# A nanobody against a gammaproteobacterial integrase

The target is an integrase from Gammaproteobacteria, possibly just one domain of it. All structures and effects on binding described here come from prediction, not from laboratory tests.

Target: MKPLLLEIHRITNGYARKGGKDNRAQQQRRMLAFGEFCIAQGAHSLGQVGGKHVIRYYRSEPMAELSDRTREAHYYALKQLWKLAEKQGCPPKPFTAERRQLPKQNR

Starting nanobody: QVQLQESGGGLVQAGGSLRLSCAASGRTSDIYAMGWFRQAPGKEREFVAAISFLYEATKYVDSVKGRFTISRDNSKNTVYLEMNSLKPEDTAVYYCGAGRVLWGQLLRPEKYDYWGQGTQVTVSS

Predicted starting complex, target first:
Amino acid sequence: MKPLLLEIHRITNGYARKGGKDNRAQQQRRMLAFGEFCIAQGAHSLGQVGGKHVIRYYRSEPMAELSDRTREAHYYALKQLWKLAEKQGCPPKPFTAERRQLPKQNR
Amino acid sequence: QVQLQESGGGLVQAGGSLRLSCAASGRTSDIYAMGWFRQAPGKEREFVAAISFLYEATKYVDSVKGRFTISRDNSKNTVYLEMNSLKPEDTAVYYCGAGRVLWGQLLRPEKYDYWGQGTQVTVSS
């Protein structure tokens, strides 16, 4: 197993077990999917991972073609990964695939 | 520690339909994806379709797009392959695979940790 995936497992296994239900385990799976993407981008550790990796992840296949709700679920998993990895701030929010005109926005 | 049981194969005429099932039991926390592969006599095992549980998204080989549909029953850890408009070229033993398979690995049979015994699909002219 690649070192980045091992690091993610090490810091998230306790969190994934405490949830009791599939929700935290599913979040860990999404963190591991992101880790795979980061390895393909040349990252070897979470210290080398930042907001630019997250933005690229949202634009990658299949992330860009998923529903906005599913992509948002990945965002919440990455927020939790940031906390567990003690990274500063939050990861970037996902872009939506929307092209709608919303004439009543901003109110 | 995961057992896979395929069913639904058989003999069908060209243009017909079959639905394959693959039921997973045991330690299903080890499963990030499930996929279907097929092997005709004298040929290598070929990717057909897979579903990623991480992304809740699917991949297909080009030759089956629009004819085959992979789906999942979350309540039973069961994956289905609905095969329509079958052709003689689809004749093969169909294998279900599962494991901690990531999106970039879905087409690679060596990345799947668990396999069923296979189910024969025969499409006659």

Numbering runs sequentially along each chain, without an antibody numbering scheme.

The nanobody starts on a mostly helical surface. In CDR1, Y32 rests against target L32. In CDR2, F53 makes a backbone hydrogen bond to target Q26, L54 lies against target R29 and A33, and E56 forms a salt bridge with target R30. Binder Y55 sits among target A33, Y57, P62 and M63, and binder A57 also meets P62.

In CDR3, L102 lies against target E36, to which W103 and G104 make backbone hydrogen bonds. W103 also touches target P62. Each design modifies the running best, initially this sequence, and is compared with it.

## The aromatic side chains and their neighbors

Design 1. What does Y32->N in CDR1 do?

Result: The calculation strongly disfavors it. The tyrosine lies against target L32, whereas the asparagine variant has no reliable placement. A small polar amide is probably a poor substitute for a ring beside leucine.

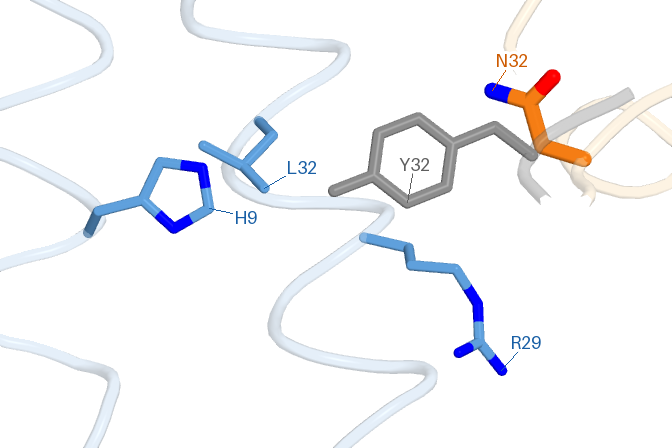
Y32->N near target H9, R29 and L32, with the old side chain gray, the new one orange and target residues blue. Each close-up shows one of several predicted models, with close polar atoms joined by dashes; the discussion ignores those that don't recur across predictions.

Design 2. How does L54->Y in CDR2 fare alongside W103->M in CDR3?

Result: The pair is strongly disfavored. L54's packing against target R29 and A33 and W103's contacts with target E36 and P62 give way to an uncertain binding mode. Crowding at 54 or lost ring surface at 103 could be responsible.

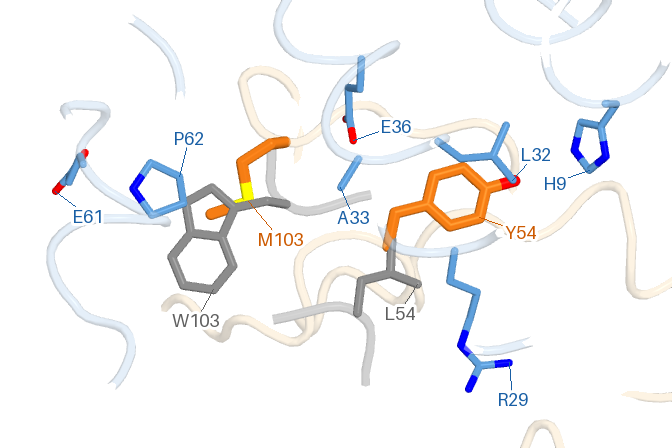
L54->Y and W103->M near target R29, A33, E36 and P62.

Design 3. What follows from Y55->T in CDR2?

Result: This replacement is disfavored. Where tyrosine packs among target A33, Y57, P62 and M63, threonine only grazes the patch, and binder E56 loses its salt bridge to target R30. Threonine seems too small and polar for this largely hydrophobic surface.

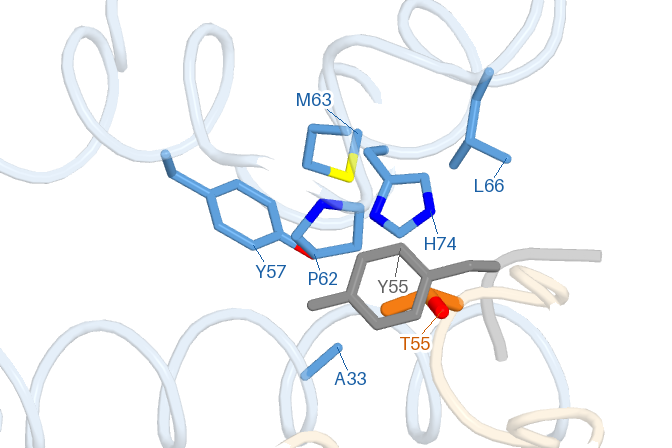
Y55->T near target A33, Y57, P62 and M63.

Design 4. What happens with Y32->P in CDR1 and F53->L in CDR2?

Result: The calculation comes out strongly against them. No dependable arrangement replaces the one in which Y32 meets target L32 and F53's backbone bonds to target Q26. Both replacements remove aromatic rings, and proline also restricts the backbone, so the cause is unresolved.

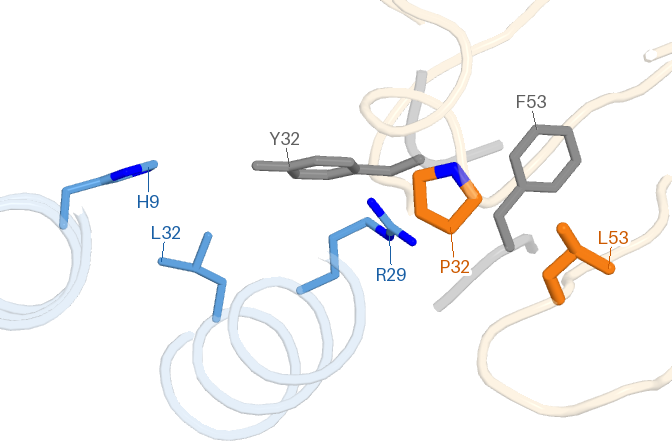
Y32->P and F53->L near target H9, R29 and L32.

## CDR2 and the adjoining CDR1

Design 5. How does Y55->I in CDR2 compare?

Result: It is favored and becomes the running best. Isoleucine keeps the packing against target A33, P62 and M63 but gives up target Y57, while binder W103 gains a hydrogen bond to target E61. Its larger nonpolar surface may explain why it outperforms threonine, which is similarly branched.

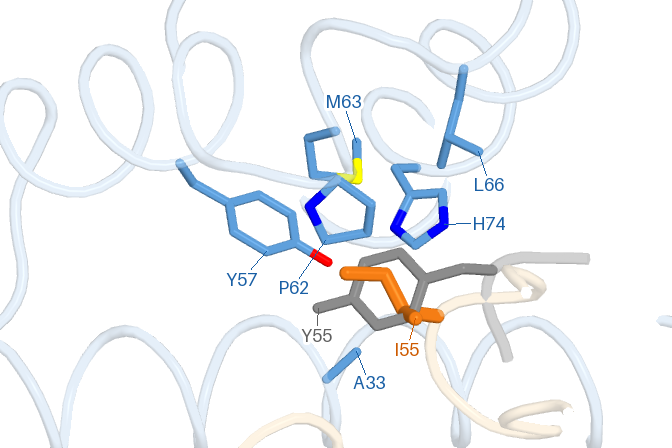
Y55->I near target A33, Y57, P62 and M63.

Design 6. What is the effect of E56->D in CDR2?

Result: Strongly disfavored. Glutamate here touches target Q26 and pairs with target R30, but with aspartate the complex cannot be placed with confidence. The charge is unchanged, which suggests that side-chain length and geometry matter too.

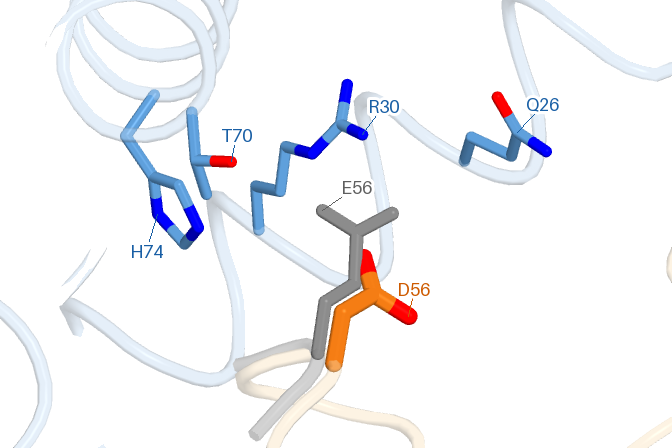
E56->D near target Q26, R30, T70 and H74.

Design 7. What does Y32->N in CDR1 do now that I55 is present?

Result: Again the calculation strongly disfavors it. Tyrosine now hydrogen-bonds to target H9, and the asparagine variant lacks a trustworthy docking. Asparagine can form hydrogen bonds, but probably lacks the reach and surface of the ring.

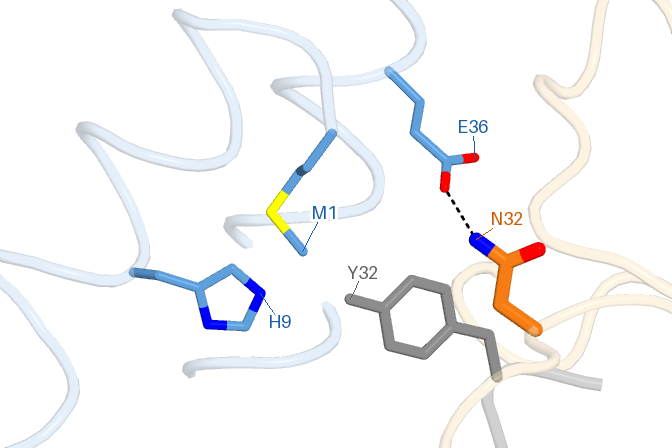
Y32->N near target M1, H9 and E36.

Design 8. What comes of L54->P in CDR2?

Result: The calculation favors proline, and the running best now carries P54 and I55. Position 54 keeps target R29 and A33, trades target L32 for R30, and adds a backbone hydrogen bond to target H74. CDR1 engages target R29 through the backbones of S29 and I31 and the ring of Y32, although binder E56 leaves target Q26 and W103 loses its bond to target E61. Proline may hold the loop in a shape that seats its neighbors well.

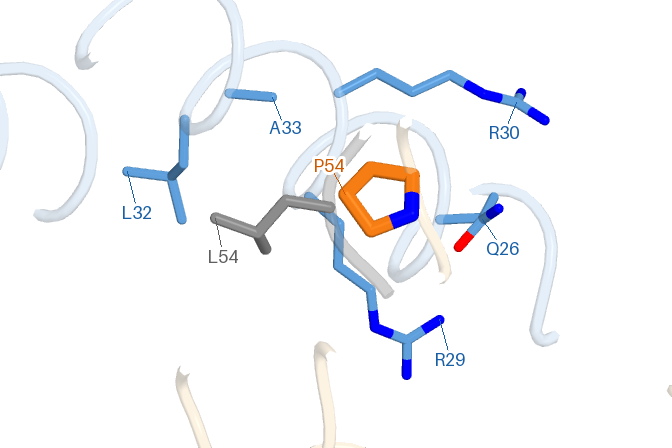
L54->P near target R29, R30, L32 and A33.

Design 9. How do S29->T in CDR1 and E56->V in CDR2 fare together?

Result: They are strongly disfavored, and the binder's position becomes uncertain. Beforehand, S29's backbone bonds to target R29, while E56 pairs with target R30 and touches T70. Valine cannot make a salt bridge, which is a likely cause, though threonine may contribute.

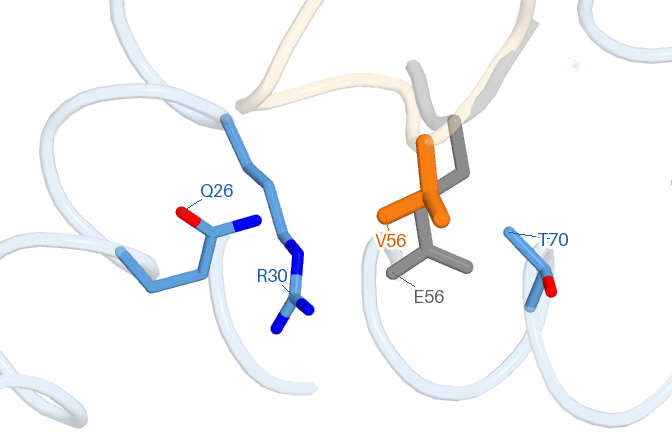
E56->V near target Q26, R30 and T70.

## CDR3 and the patch around target L32

Design 10. What does L102->N in CDR3 bring?

Result: A strongly disfavored design. Leucine nestles against target L5, L32 and E36, whereas asparagine merely brushes E36. The backbone bonds from binder W103 and G104 to target E36 also disappear. A polar amide appears ill suited to the target's leucines.

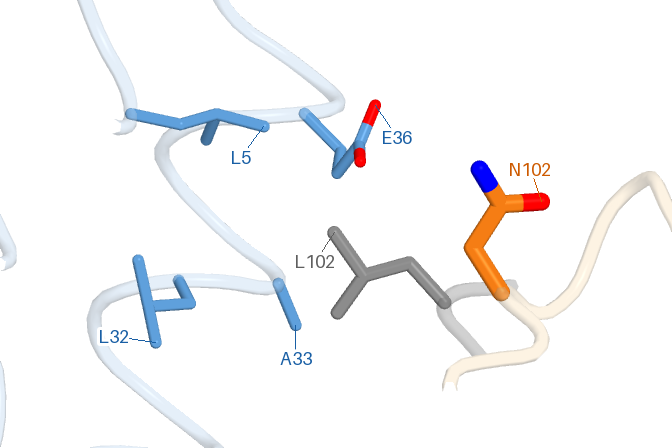
L102->N near target L5, L32, A33 and E36.

Design 11. What about R27->K in CDR1 with L102->F in CDR3?

Result: The combination is favored, and both replacements join the running best. Position 27 makes no lasting target contact in either form. Phenylalanine keeps leucine's partners and adds target A33, so fuller hydrophobic packing is a plausible, though unisolated, explanation.

Binder F53 now leans on target R29, and T28 takes over S29's backbone bond to it. The backbone bonds to target E36 vanish here too, so they seem dispensable.

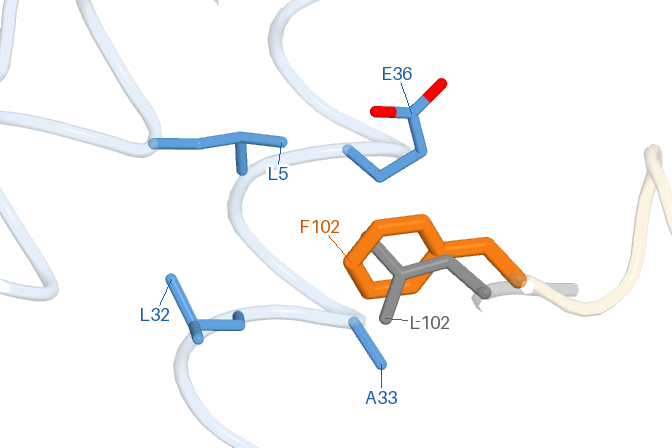
L102->F near target L5, L32, A33 and E36.

Design 12. How does I31->E in CDR1 combine with F102->L in CDR3?

Result: The calculation strongly disfavors this pair. I31's backbone bond to target R29 and F102's packing against target L5, L32, A33 and E36 give way to a doubtful pose. Leucine at 102 serves in earlier designs, casting suspicion on the new charge at 31 without proving it responsible.

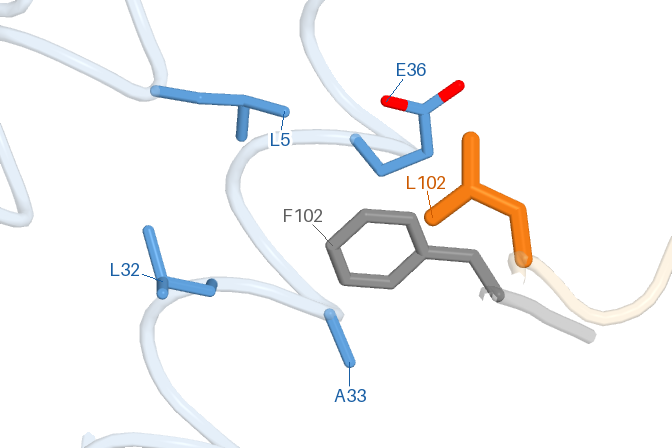
F102->L near target L5, L32, A33 and E36, with the variant laid onto the earlier design's pose.

## The surface from target R29 to P62

Design 13. What follows from F53->Y and E56->M, both in CDR2?

Result: Together they are strongly disfavored. Y53 keeps the backbone bond to target Q26 but no longer packs against target R29. Uncharged M56 only skims Q26, forfeiting the salt bridge to target R30. Binder T28 also releases target R29, and F102 leaves target L5. The lost charge pair may matter, but neither replacement is tested alone.

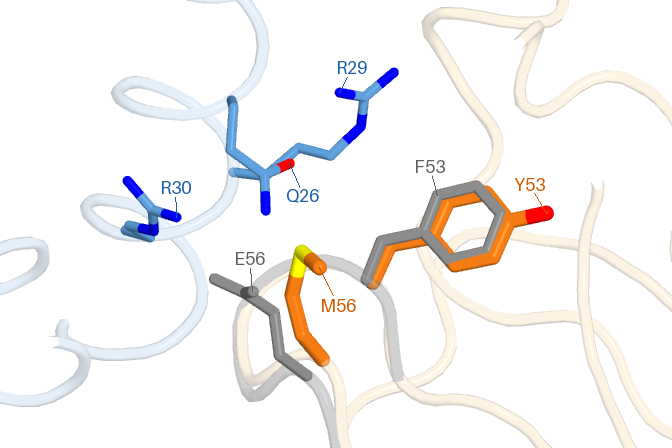
F53->Y and E56->M near target Q26, R29 and R30.

Design 14. How do S29->E in CDR1 and I55->Y in CDR2 compare?

Result: The calculation favors them, and both enter the running best. Binder position 29 hardly meets target R29 before or after. Isoleucine by now sits only loosely on its patch, whereas tyrosine packs against target A33, Y57, P62, M63, L66 and H74 and hydrogen-bonds to Y57. Binder P54 gains a backbone bond to target R30.

The contrast with design 5 suggests that the preferred residue at 55 depends on its surroundings, although E29's negative charge could also help near the target's arginines.

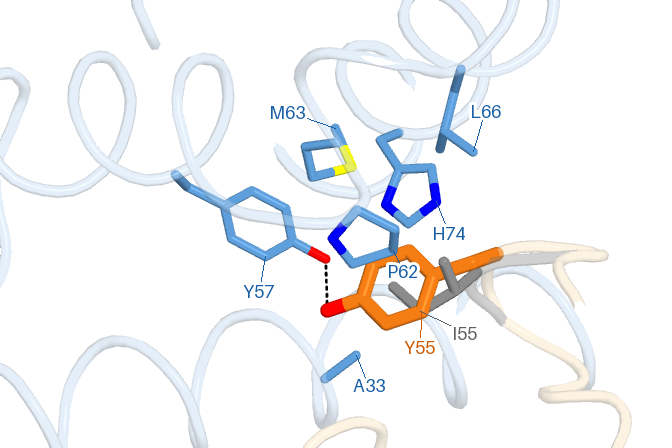
I55->Y near target A33, Y57, P62, M63, L66 and H74.

Design 15. What happens with Y32->H in CDR1 and E56->R in CDR2?

Result: This design is strongly disfavored. The smaller histidine keeps target L32 but loses tyrosine's contact with target R29. Arginine at 56 puts a positive charge beside target R30, presumably turning attraction into repulsion. Either change could contribute.

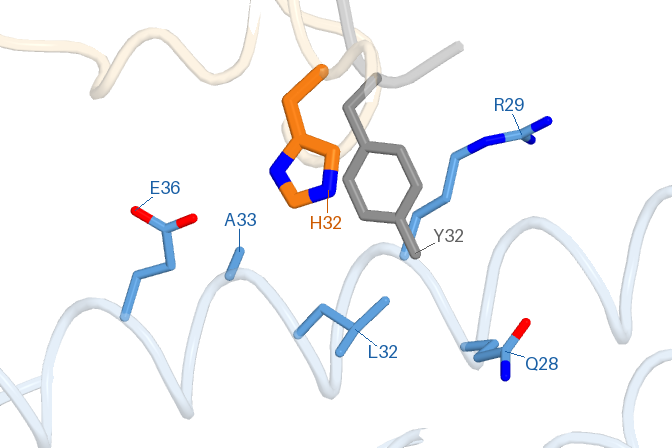
Y32->H near target R29, L32 and A33.

Design 16. What is the outcome of E56->D in CDR2 with W103->R in CDR3?

Result: The calculation strongly disfavors the combination. Aspartate keeps the salt bridge to target R30. Where tryptophan lies against target E61 and P62, arginine touches P62, hydrogen-bonds to its backbone and forms a salt bridge with target E65. However, binder Y55 stops packing against target Y57, and F102 loses target L5. The new polar contacts apparently do not compensate, and design 6 shows that aspartate alone can be costly.

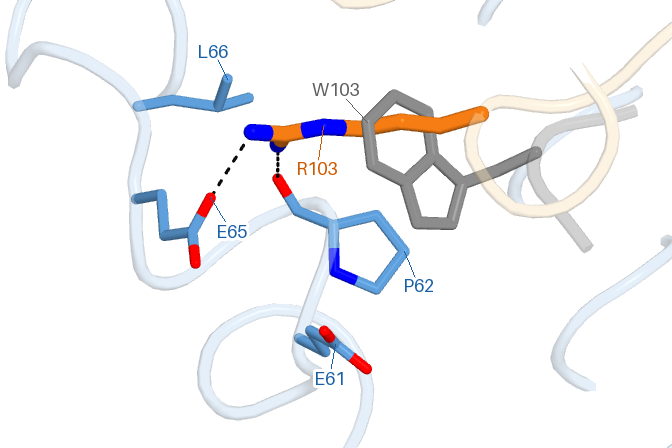
W103->R near target E61, P62, E65 and L66.

## The whole interface

Design 14 is the overall best, strongly favored over the start and with a confidently predicted interface. It carries R27->K, S29->E, L54->P and L102->F, with tyrosine restored at 55.

Final nanobody: QVQLQESGGGLVQAGGSLRLSCAASGKTEDIYAMGWFRQAPGKEREFVAAISFPYEATKYVDSVKGRFTISRDNSKNTVYLEMNSLKPEDTAVYYCGAGRVFWGQLLRPEKYDYWGQGTQVTVSS

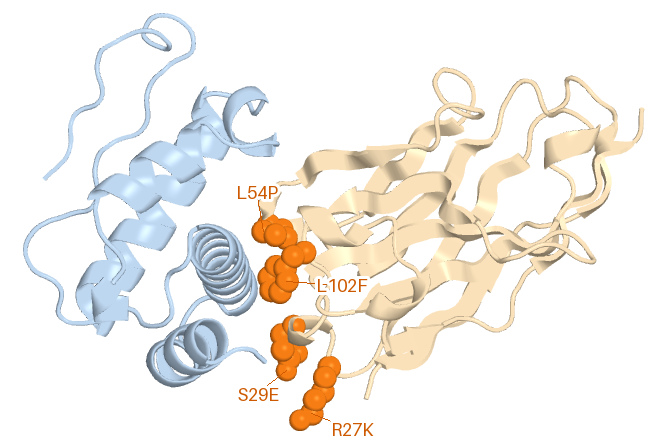
The final complex, with the target pale blue, the binder pale orange and side chains that differ from the start as orange spheres.

## What the target wants

The predictions favor a binder that wraps the helix bearing target R29, R30, L32 and A33. Compact P54 sits against it, the rings of Y32 and F53 flank target R29, and the backbones of T28 and I31 bond to that arginine. Binder position 56 is best left as glutamate opposite target R30, since every design that changes it is strongly disfavored.

On either side, the predictions favor large hydrophobic side chains: phenylalanine at 102 against target L5, L32 and A33, and tyrosine at 55 against the patch around target Y57, P62 and M63, where isoleucine also serves in some settings. Tryptophan at 103 covers target E61 and P62, though it is never replaced alone.

The calculations argue against small polar residues at binder positions 32, 55 and 102, against shortening, neutralizing or reversing the acidic side chain at 56, and against assuming that an extra salt bridge makes up for lost packing.